# Interface mutations in a minibinder against a two-component system response regulator

The target was a two-component system response regulator.

Target sequence: MTAPTRVLVCDDQMLVRTGLVTIIDAQPDLDVAGECGDGRTAVDLAARLRPDVVVMDVRMPVLDGIEATRLLAGAGVAEPGKVLVVTTFNLDEYVYRALRAGASGFLLKDSPPDRLLHGIRTVAAGAALLDPEVTRQLVGRYASRIRPAEDEGPADNPLTPRELEVLRLIADGHSNSEIAATLMISQETVKTFVSRMLAKLGLRDRVQAVIYAFRHGLVT

Starting minibinder sequence: SGALDAALDDLAENPKTIWDFVFQLPKWYERFEEIRREAGEDGDEEENARLIRRLMRIIRARLEKNKDDTSREGRYGKRFLRWVLEELSQ

Backbone model:
């Protein structure tokens, strides 16, 4: 009954781009609003088309996907776009860089098609796509390279003890169902705590909460 | 190369649905193009042509396997695969 979710697809490889377009366009709830082969064109098209989600490849000519993501969704952008970053490249440093640039999610292109479609729908709905495995990878790979913002004290923390407990579980890679089990509450209650925590911290999504936790030394 | 041939074996045998095949085919091609680009003047044009001909045979076999699939996924997937064959023939 509602209008389809409008997707911009950005990938410099024509076969990859056309394959993604084909998969997305076959979905009755999704519509490919545009496609392009470089990051500069992606930024320009997003401004004109105002897609609900941008599916963004990392390695593209002219302007790479991480920098394009920063221009679309980074700090200081008045109306940040929703960007799902995808790549065939090995994961190494790109996960952190993409999320730091403002991406709402990160996927490997060799993920099953259902995961891509789920990611698009999740990001379009205003949620972040950062599953527990990606979060654990971020924690294990980059925790020592993120310098805490040493400005914290208990008096400066706006979170209740319960909200802080939820934040730490999120940053530790737990899903909402795992958090619910750990705290012996419903998943609906976990969703409420996450929403309130994000609002208190001025954060857009769960991904930014993980980054916040690392920056403020709330993860061990 | 041996690695690209092994990946074609996987592409021919492992995707269960036309949708999985459509999703995985471009990954193989992207890797092929990357290797070809890195080889530059040292590239083996006969080997590259052989690999592309093999890919095209795999695509044609997948089209034949799914010729009676009238589902939305089948129609969109076959359209994509026919497009790929046309592009590779250029």
């Amino acid at each position: 009954m509602t209008a389809p979710t409008r997707v911009l697809v950005c990938d410099d490889q024509m076969l990859v781009r056309t394959g993604l377009v084909t998969i997305i366009d076959a979905q009755p709830d999704l519509d490919v609003a545009g496609e392009c082969g470089d990051g500069r064109t992606a930024v320009d098209l997003a401004a004109r088309l105002r897609p609900d989600v941008v599916v963004m490849d990392v390695r593209m000519p002219v302007l790479d996907g991480i920098e394009a993501t920063r221009l679309l969704a980074g700090a200081g952008v008045a109306e940040p776009g929703k960007v799902l970053v995808v790549t065939t490249f090995n994961l190494d440093e790109y996960v952190y860089r993409a999320l730091r640039a403002g991406a709402s999610g990160f996927l490997l292109k060799d993920s099953p098609p259902d995961r891509l479609l789920h990611g698009i729908r999740t990001v379009a709905a205003g949620a972040a796509l950062l599953d527990p495995e990606v979060t654990r990878q971020l924690v294990g790979r980059y925790a020592s390279r993120i310098r805490p913002a040493e400005d914290e004290g208990p008096a400066d923390n706006p979170l209740t003890p319960r909200e802080l407990e939820v934040l730490r579980l999120i940053a530790d890679g737990h899903s909402n169902s795992e958090i619910a089990a750990t705290l012996m509450i419903s998943q609906e209650t976990v969703k409420t705590f996450v929403s309130r925590m994000l609002a208190k911290l001025g954060l857009r999504d769960r991904v930014q909460a993980v980054i916040y936790a690392f920056r403020h030394g709330l993860v061990t | 190369s041996g690695a690209l041939d092994a990946a074609l074996d996987d592409l021919a045998e492992n995707p269960k649905t036309i949708w999985d095949f459509v999703f995985q085919l471009p990954k193989w091609y992207e890797r092929f193009e990357e290797i070809r680009r890195e080889a530059g003047e040292d590239g083996d044009e006969e080997e590259n042509a052989r690999l592309i001909r093999r890919l095209m045979r795999i695509i044609r076999a997948r089209l034949e396997k799914n010729k009676d699939d009238t589902s939305r996924e089948g129609r969109y997937g076959k359209r994509f695969l026919r497009w790929v064959l046309e592009e590779l023939s250029q």

All structures, and every gain, loss or lack of change described here, were computed rather than measured.

## Binder helices 2 and 4 against the target helix and loops

The first design carried F23H, in binder helix 2, where the phenylalanine lay against target I23, K109, S111 and P113. The mutation was predicted to be harmless but of no benefit, and the starting design remained the running best. Histidine hydrogen-bonded to the backbone of target K109 and S111 and touched P112 and P113, perhaps trading nonpolar packing for polar contacts of similar worth.

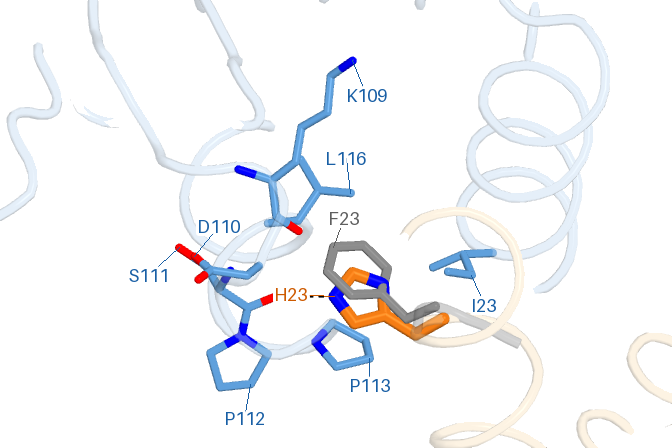
F23H beside target I23 and K109 to P113, with the old side chain gray, the new one orange and target residues blue. These views use one predicted model apiece and draw its polar contacts as dashes; only those that persist from model to model count as bonds in the text.

V22F/F23H/Y29T/E87L combined that histidine with mutations of V22, which touched target I23, Y29, which touched target L15, and E87, which grazed target M14. Predicted affinity was far lower, and the set was dropped. No reliable binding pose emerged. Crowding at position 22 or loss of the ring at 29 could have been responsible.

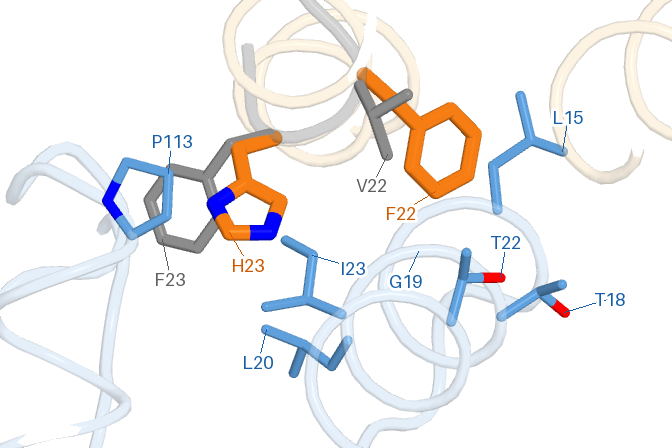
F23H and V22F, overlaid on the earlier pose, near target G19, I23 and P113.

V22K/F80M altered the same valine along with helix 4 residue F80, which covered target T18, G19 and T22. The pair was predicted to be severely damaging and was not kept. The binder could not be placed with confidence, possibly because a charge had entered a nonpolar site, an aromatic ring had been lost, or both.

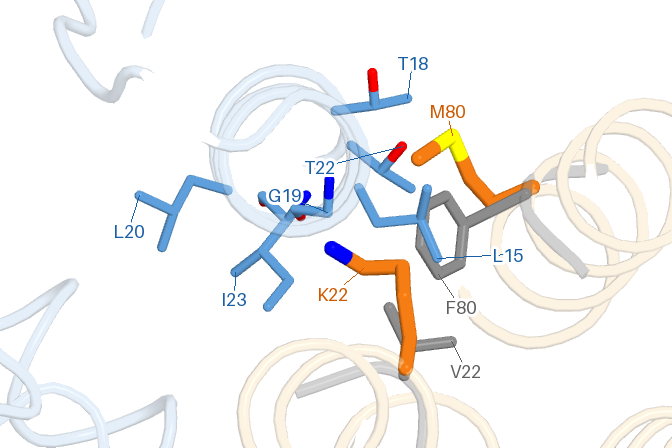
V22K and F80M, superimposed on the earlier pose, near target T18, G19, T22 and I23.

P26I/E30M replaced a helix 2 proline resting on target L15 and V16 and a glutamate touching target Q13. This design was far superior by the score and became the running best. I26 packed against target V16 and G19, while M30 reached target V16 and K109. Removing proline may have steadied the helix, and both new side chains plausibly suited the nonpolar surface, although their contributions were not separated.

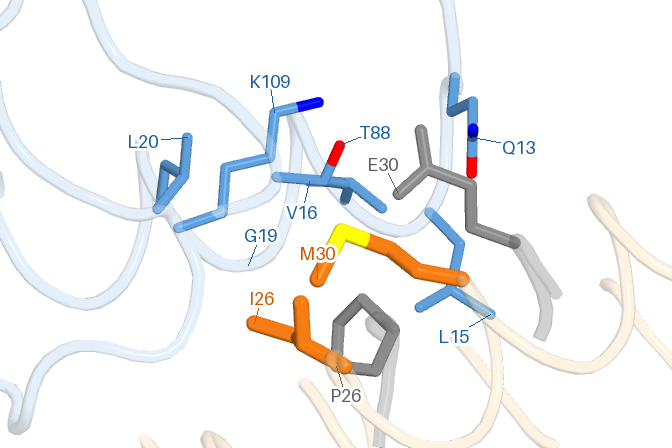
P26I and E30M with target Q13, L15, V16, G19 and K109.

In helix 4, W83N exchanged a tryptophan that lay across target M14, L15 and T18. It was predicted to be very harmful, so tryptophan stayed. The model gave no dependable complex; a small polar amide probably could not cover this largely hydrophobic patch.

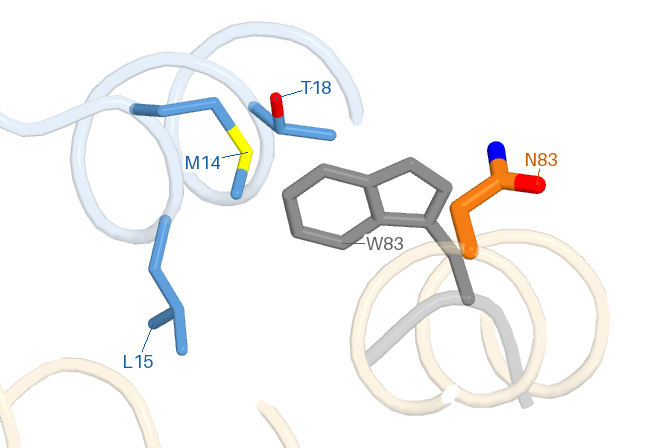
W83N beside target M14, L15 and T18.

## Helix 2 near target I23 and the K109 to P112 loop

F23H was next made in the P26I/E30M background, where the phenylalanine contacted target I23, S111, P112 and P113. Predicted affinity was higher, and the mutation was carried forward. H23 packed along target D110 to P113 and hydrogen-bonded to the backbone of D110 and S111. Exposed loop backbone offers partners for a polar ring, but the earlier neutral result suggests that the benefit depended on the neighboring binder residues.

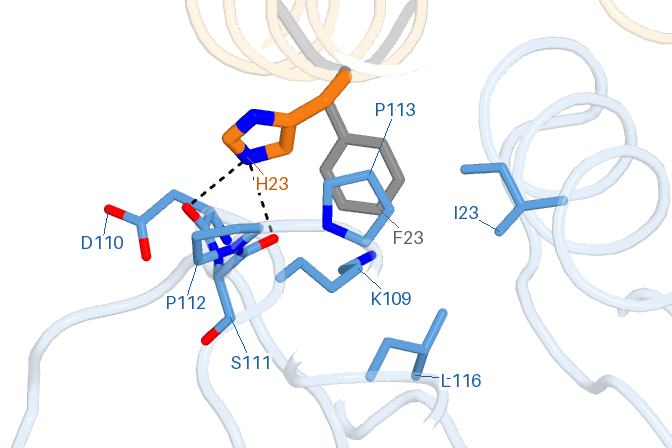
F23H with target I23 and the stretch from K109 to P113.

H23Y then put tyrosine in place of this loop-bound histidine. The design was inferior by the score, and histidine was retained. Tyrosine touched and hydrogen-bonded to the same target residues, so the contacts did not explain the difference.

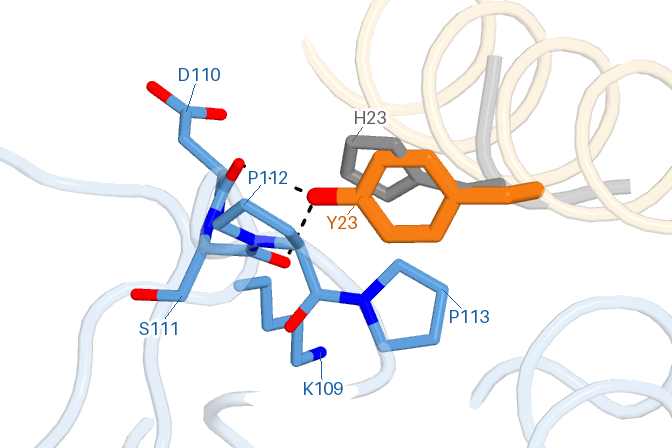
H23Y against target D110, S111, P112 and P113.

W19M replaced a tryptophan, one turn earlier in helix 2, that contacted target T22, I23 and A26. The mutation was predicted to be advantageous and joined the running best. Methionine kept the contacts with target I23 and A26. In helix 4, R72 gained a hydrogen bond to the backbone of target D25 and contact with P28, and binder E73 bonded to target Q27, while binder H23, M30 and Y76 lost some packing. The slimmer side chain may have let helix 4 settle against the end of the target helix.

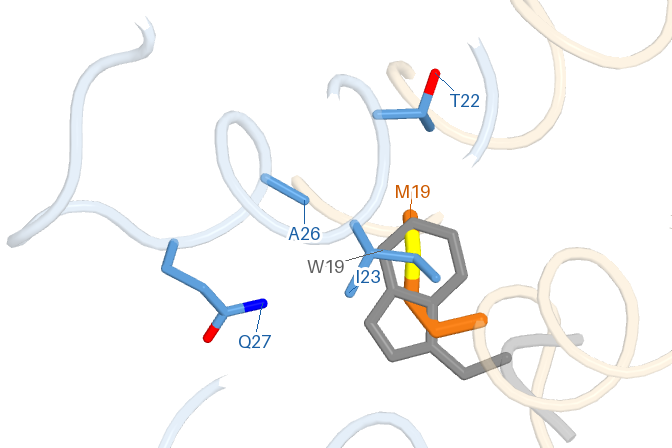
W19M near target T22, I23, A26 and Q27.

## The surface around target Q13, L15 and G19

R37N changed a helix 2 arginine that only brushed target Q13. Predicted affinity was essentially unchanged, and the running best stood. Asparagine made no lasting contact with the target, consistent with a peripheral position.

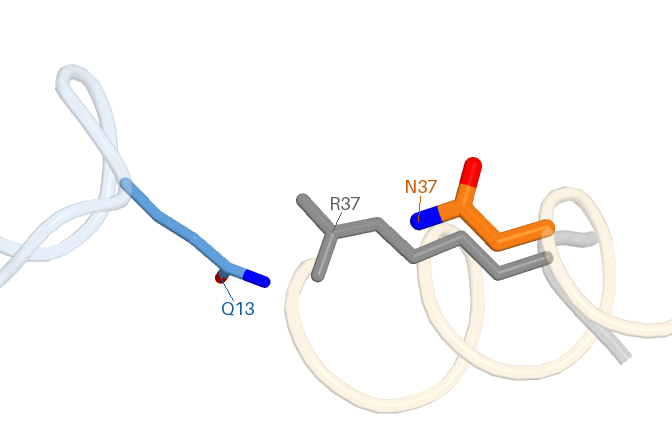
R37N near target Q13.

L25F/K27I/V84A/L88V involved both helices. Binder L25 and L88 had grazed target L15, V84 had packed against it, and K27 had touched target D110. The combination was predicted to be helpful and was adopted.

F25 now packed against target L15, whereas A84 lost steady contact and V88 remained marginal. I27 lay against target K109 and D110. Binder H23 moved a backbone hydrogen bond from target D110 to K109 and shifted its packing, and binder M30 regained a contact with target T88. The larger residue at 25 may have complemented the smaller ones in helix 4, but no single mutation could be credited.

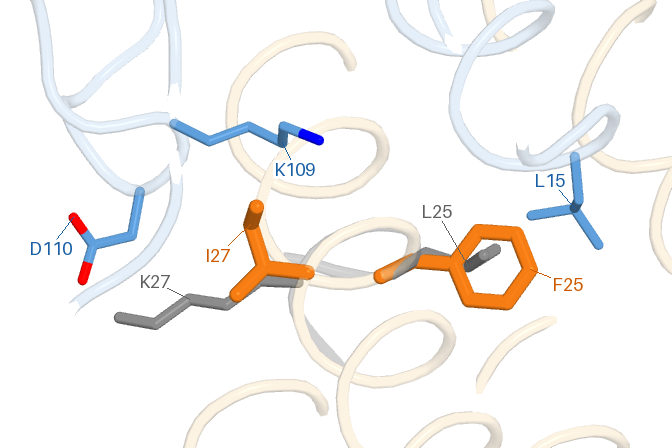
L25F and K27I with target L15, K109 and D110.

The next design was V22F/R31A/G77Y/F80A. Binder V22 had sat against target G19 and I23, and F80 against target T18, G19 and T22; R31 and G77 had scarcely reached target F89 and T22, respectively. It was far inferior by the score and was discarded. With no trustworthy pose, the cause remained uncertain, though added bulk at 22 or 77 and removal of the ring at 80 were all plausible.

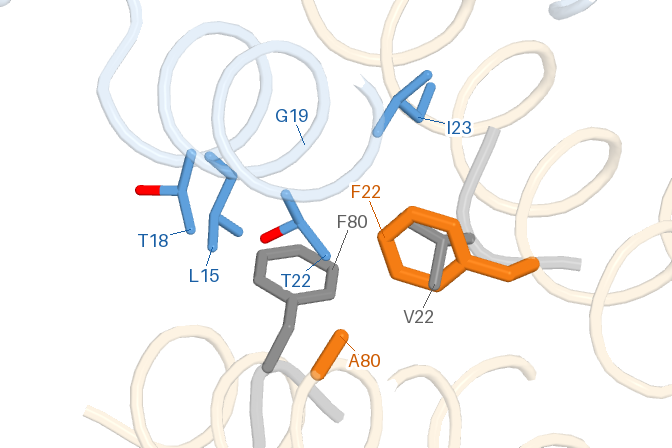
V22F and F80A near target T18, G19, T22 and I23.

R37L placed a hydrophobic residue where arginine skimmed target Q13. It was predicted to be tolerated, without gain, and was not carried forward. Like asparagine, leucine found no stable partner on the target, suggesting that this position contributed little.

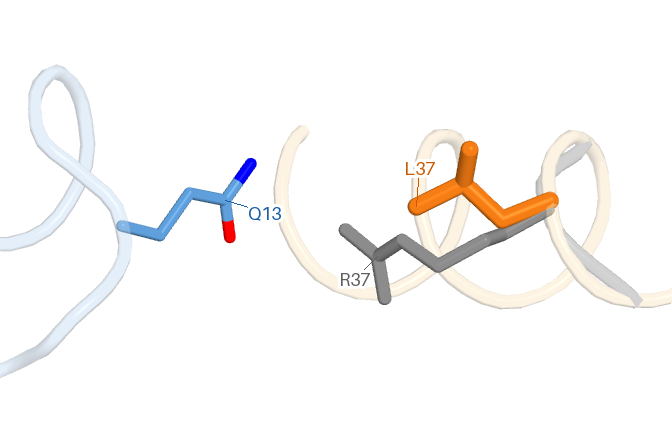
R37L beside target Q13.

## Helix 4 along target T18 to P28

R72M replaced the arginine that hydrogen-bonded to the backbone of target D25 and A26 and leaned on A26 and P28. Predicted affinity was lower, so arginine was kept. Methionine retained only the contact with target A26. Backbone carbonyls at the end of a helix are good partners for arginine, and losing those bonds probably accounted for the decline.

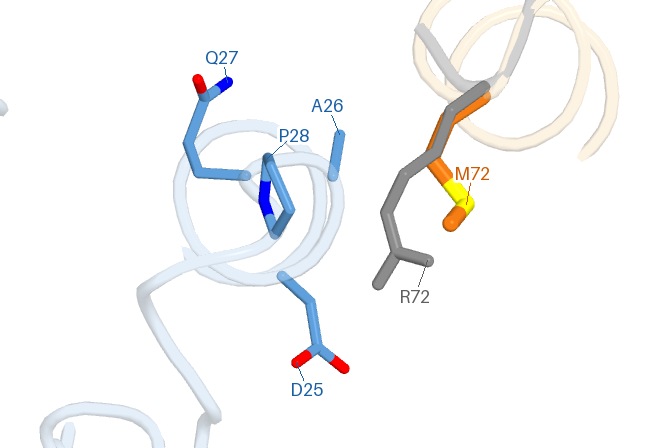
R72M with target D25, A26, Q27 and P28.

F80N changed only the phenylalanine lying over target T18, G19 and T22. The mutation was predicted to be strongly damaging and was rejected. Asparagine touched and hydrogen-bonded to target T22 but no longer covered T18 or G19, and binder F25 lost its packing on target L15. Glycine leaves a shallow hollow on a helix, which a flat ring apparently covered much better than a short amide.

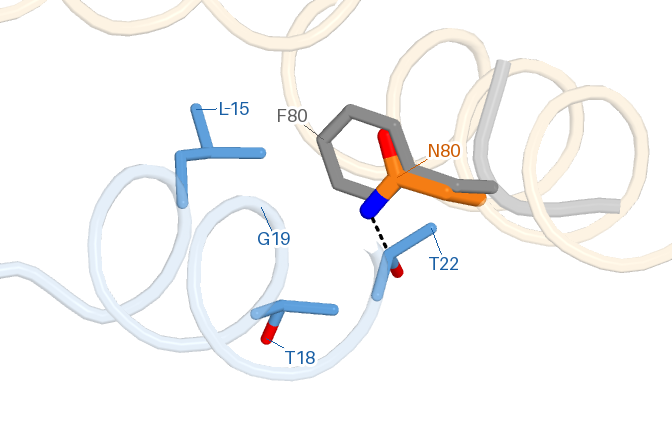
F80N against target L15, T18, G19 and T22.

## The nonpolar core and its polar borders

V22E/H23M/I27V/R72K altered the valine on target G19 and I23, the histidine bonded to target K109 and S111, the isoleucine on target K109 and D110, and the arginine bonded to target D25 and A26. Predicted affinity was much lower, and the running best was unchanged. No convincing bound arrangement was found. Burial of a charge at 22 was one possible cause, as with the earlier lysine, and loss of the histidine's hydrogen bonds was another.

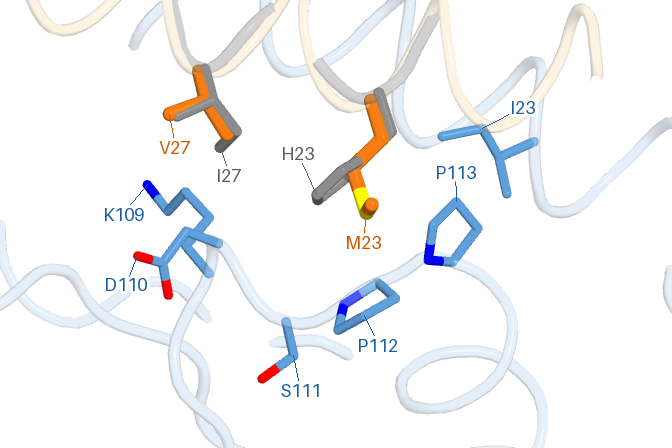
H23M and I27V, laid onto the earlier pose, near target I23 and K109 to P113.

V22I/F25L/I27L/W83F exchanged hydrophobic residues facing target G19 and I23 (V22), L15 (F25), K109 and D110 (I27), and M14, L15 and T18 (W83). Together they were predicted to be harmless, but offered no advantage and were not adopted. I22, L27 and F83 preserved their predecessors' contacts. L25 only grazed target L15, which binder F80 now reached. These sites appeared to accept modest changes in shape when their nonpolar character was conserved.

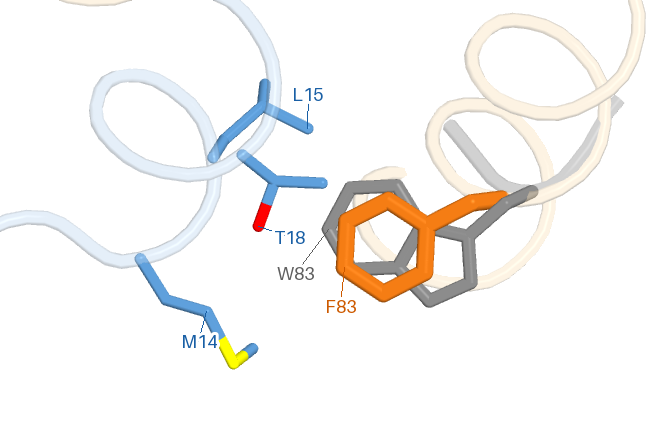
W83F with target M14, L15 and T18.

In helix 4, E73R/Y76Q replaced a glutamate hydrogen-bonded to target Q27 and a tyrosine resting on target D25 and A26. The design was far inferior by the score and was set aside. R73 made only glancing contact with target A26 and Q27, and Q76 touched only A26. Binder R72 also lost its packing on target A26 and P28, as did binder I27 on target K109, although H23 gained contact with target P112. Either mutation, or both, may have loosened this edge of the interface.

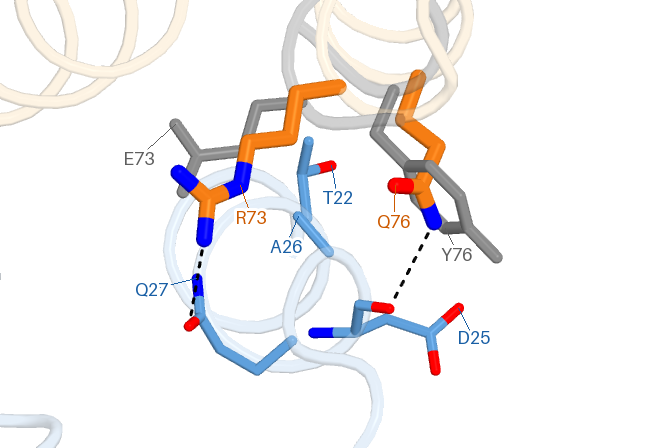
E73R and Y76Q near target T22, D25, A26 and Q27.

I26M varied the helix 2 isoleucine nestled against target V16, G19 and L20. Predicted affinity stayed about the same, and isoleucine was retained. Methionine reached the same residues, suggesting that either aliphatic side chain could fill the site.

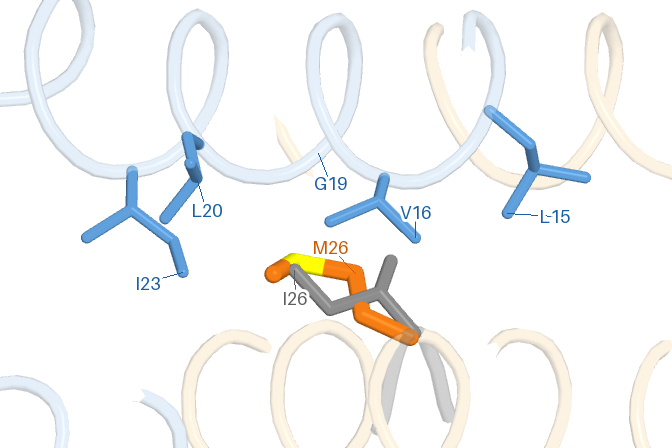
I26M among target L15, V16, G19, L20 and I23.

## The complete interface

The best design overall carried W19M/F23H/L25F/P26I/K27I/E30M/V84A/L88V. It was far superior to the start by the score, and its interface was modelled with confidence.

Final sequence: SGALDAALDDLAENPKTIMDFVHQFIIWYMRFEEIRREAGEDGDEEENARLIRRLMRIIRARLEKNKDDTSREGRYGKRFLRWALEEVSQ

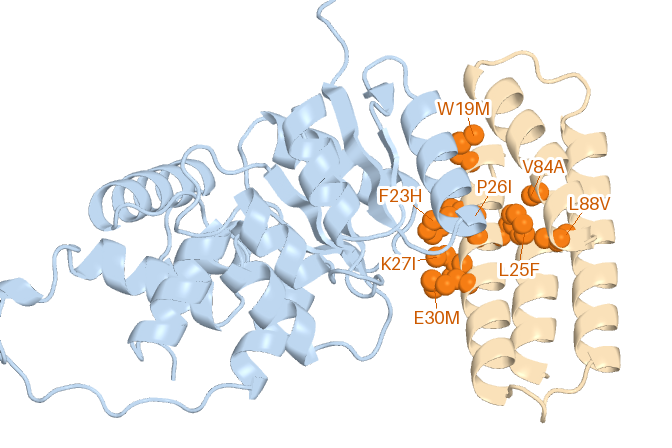
The final complex, with the target pale blue, the binder pale orange and side chains that differ from the start as orange spheres.

The predictions favored a hydrophobic face spanning target M14 to I23. On binder helix 2, this meant valine or isoleucine at 22, isoleucine or methionine at 26, and methionine over tryptophan at 19. M30 and nonpolar residues at 25 and 27 were supported only in combinations, and Y29 remained against target L15. On helix 4, aromatic rings were favored: phenylalanine at 80, over target G19, and tryptophan at 83, where phenylalanine was tolerated alongside other conservative mutations.

At the borders, the predictions favored binder H23 bonded to the target loop backbone, once I26 and M30 were present, and binder R72, E73 and Y76 against target D25 to P28. Binder position 37 mattered little. They disfavored asparagine at 80 or 83, tyrosine at 23, methionine at 72, the pairing of P26 with E30, and E73R/Y76Q. Every design with a charged or aromatic residue at binder position 22 also had far lower predicted affinity, although each carried other mutations.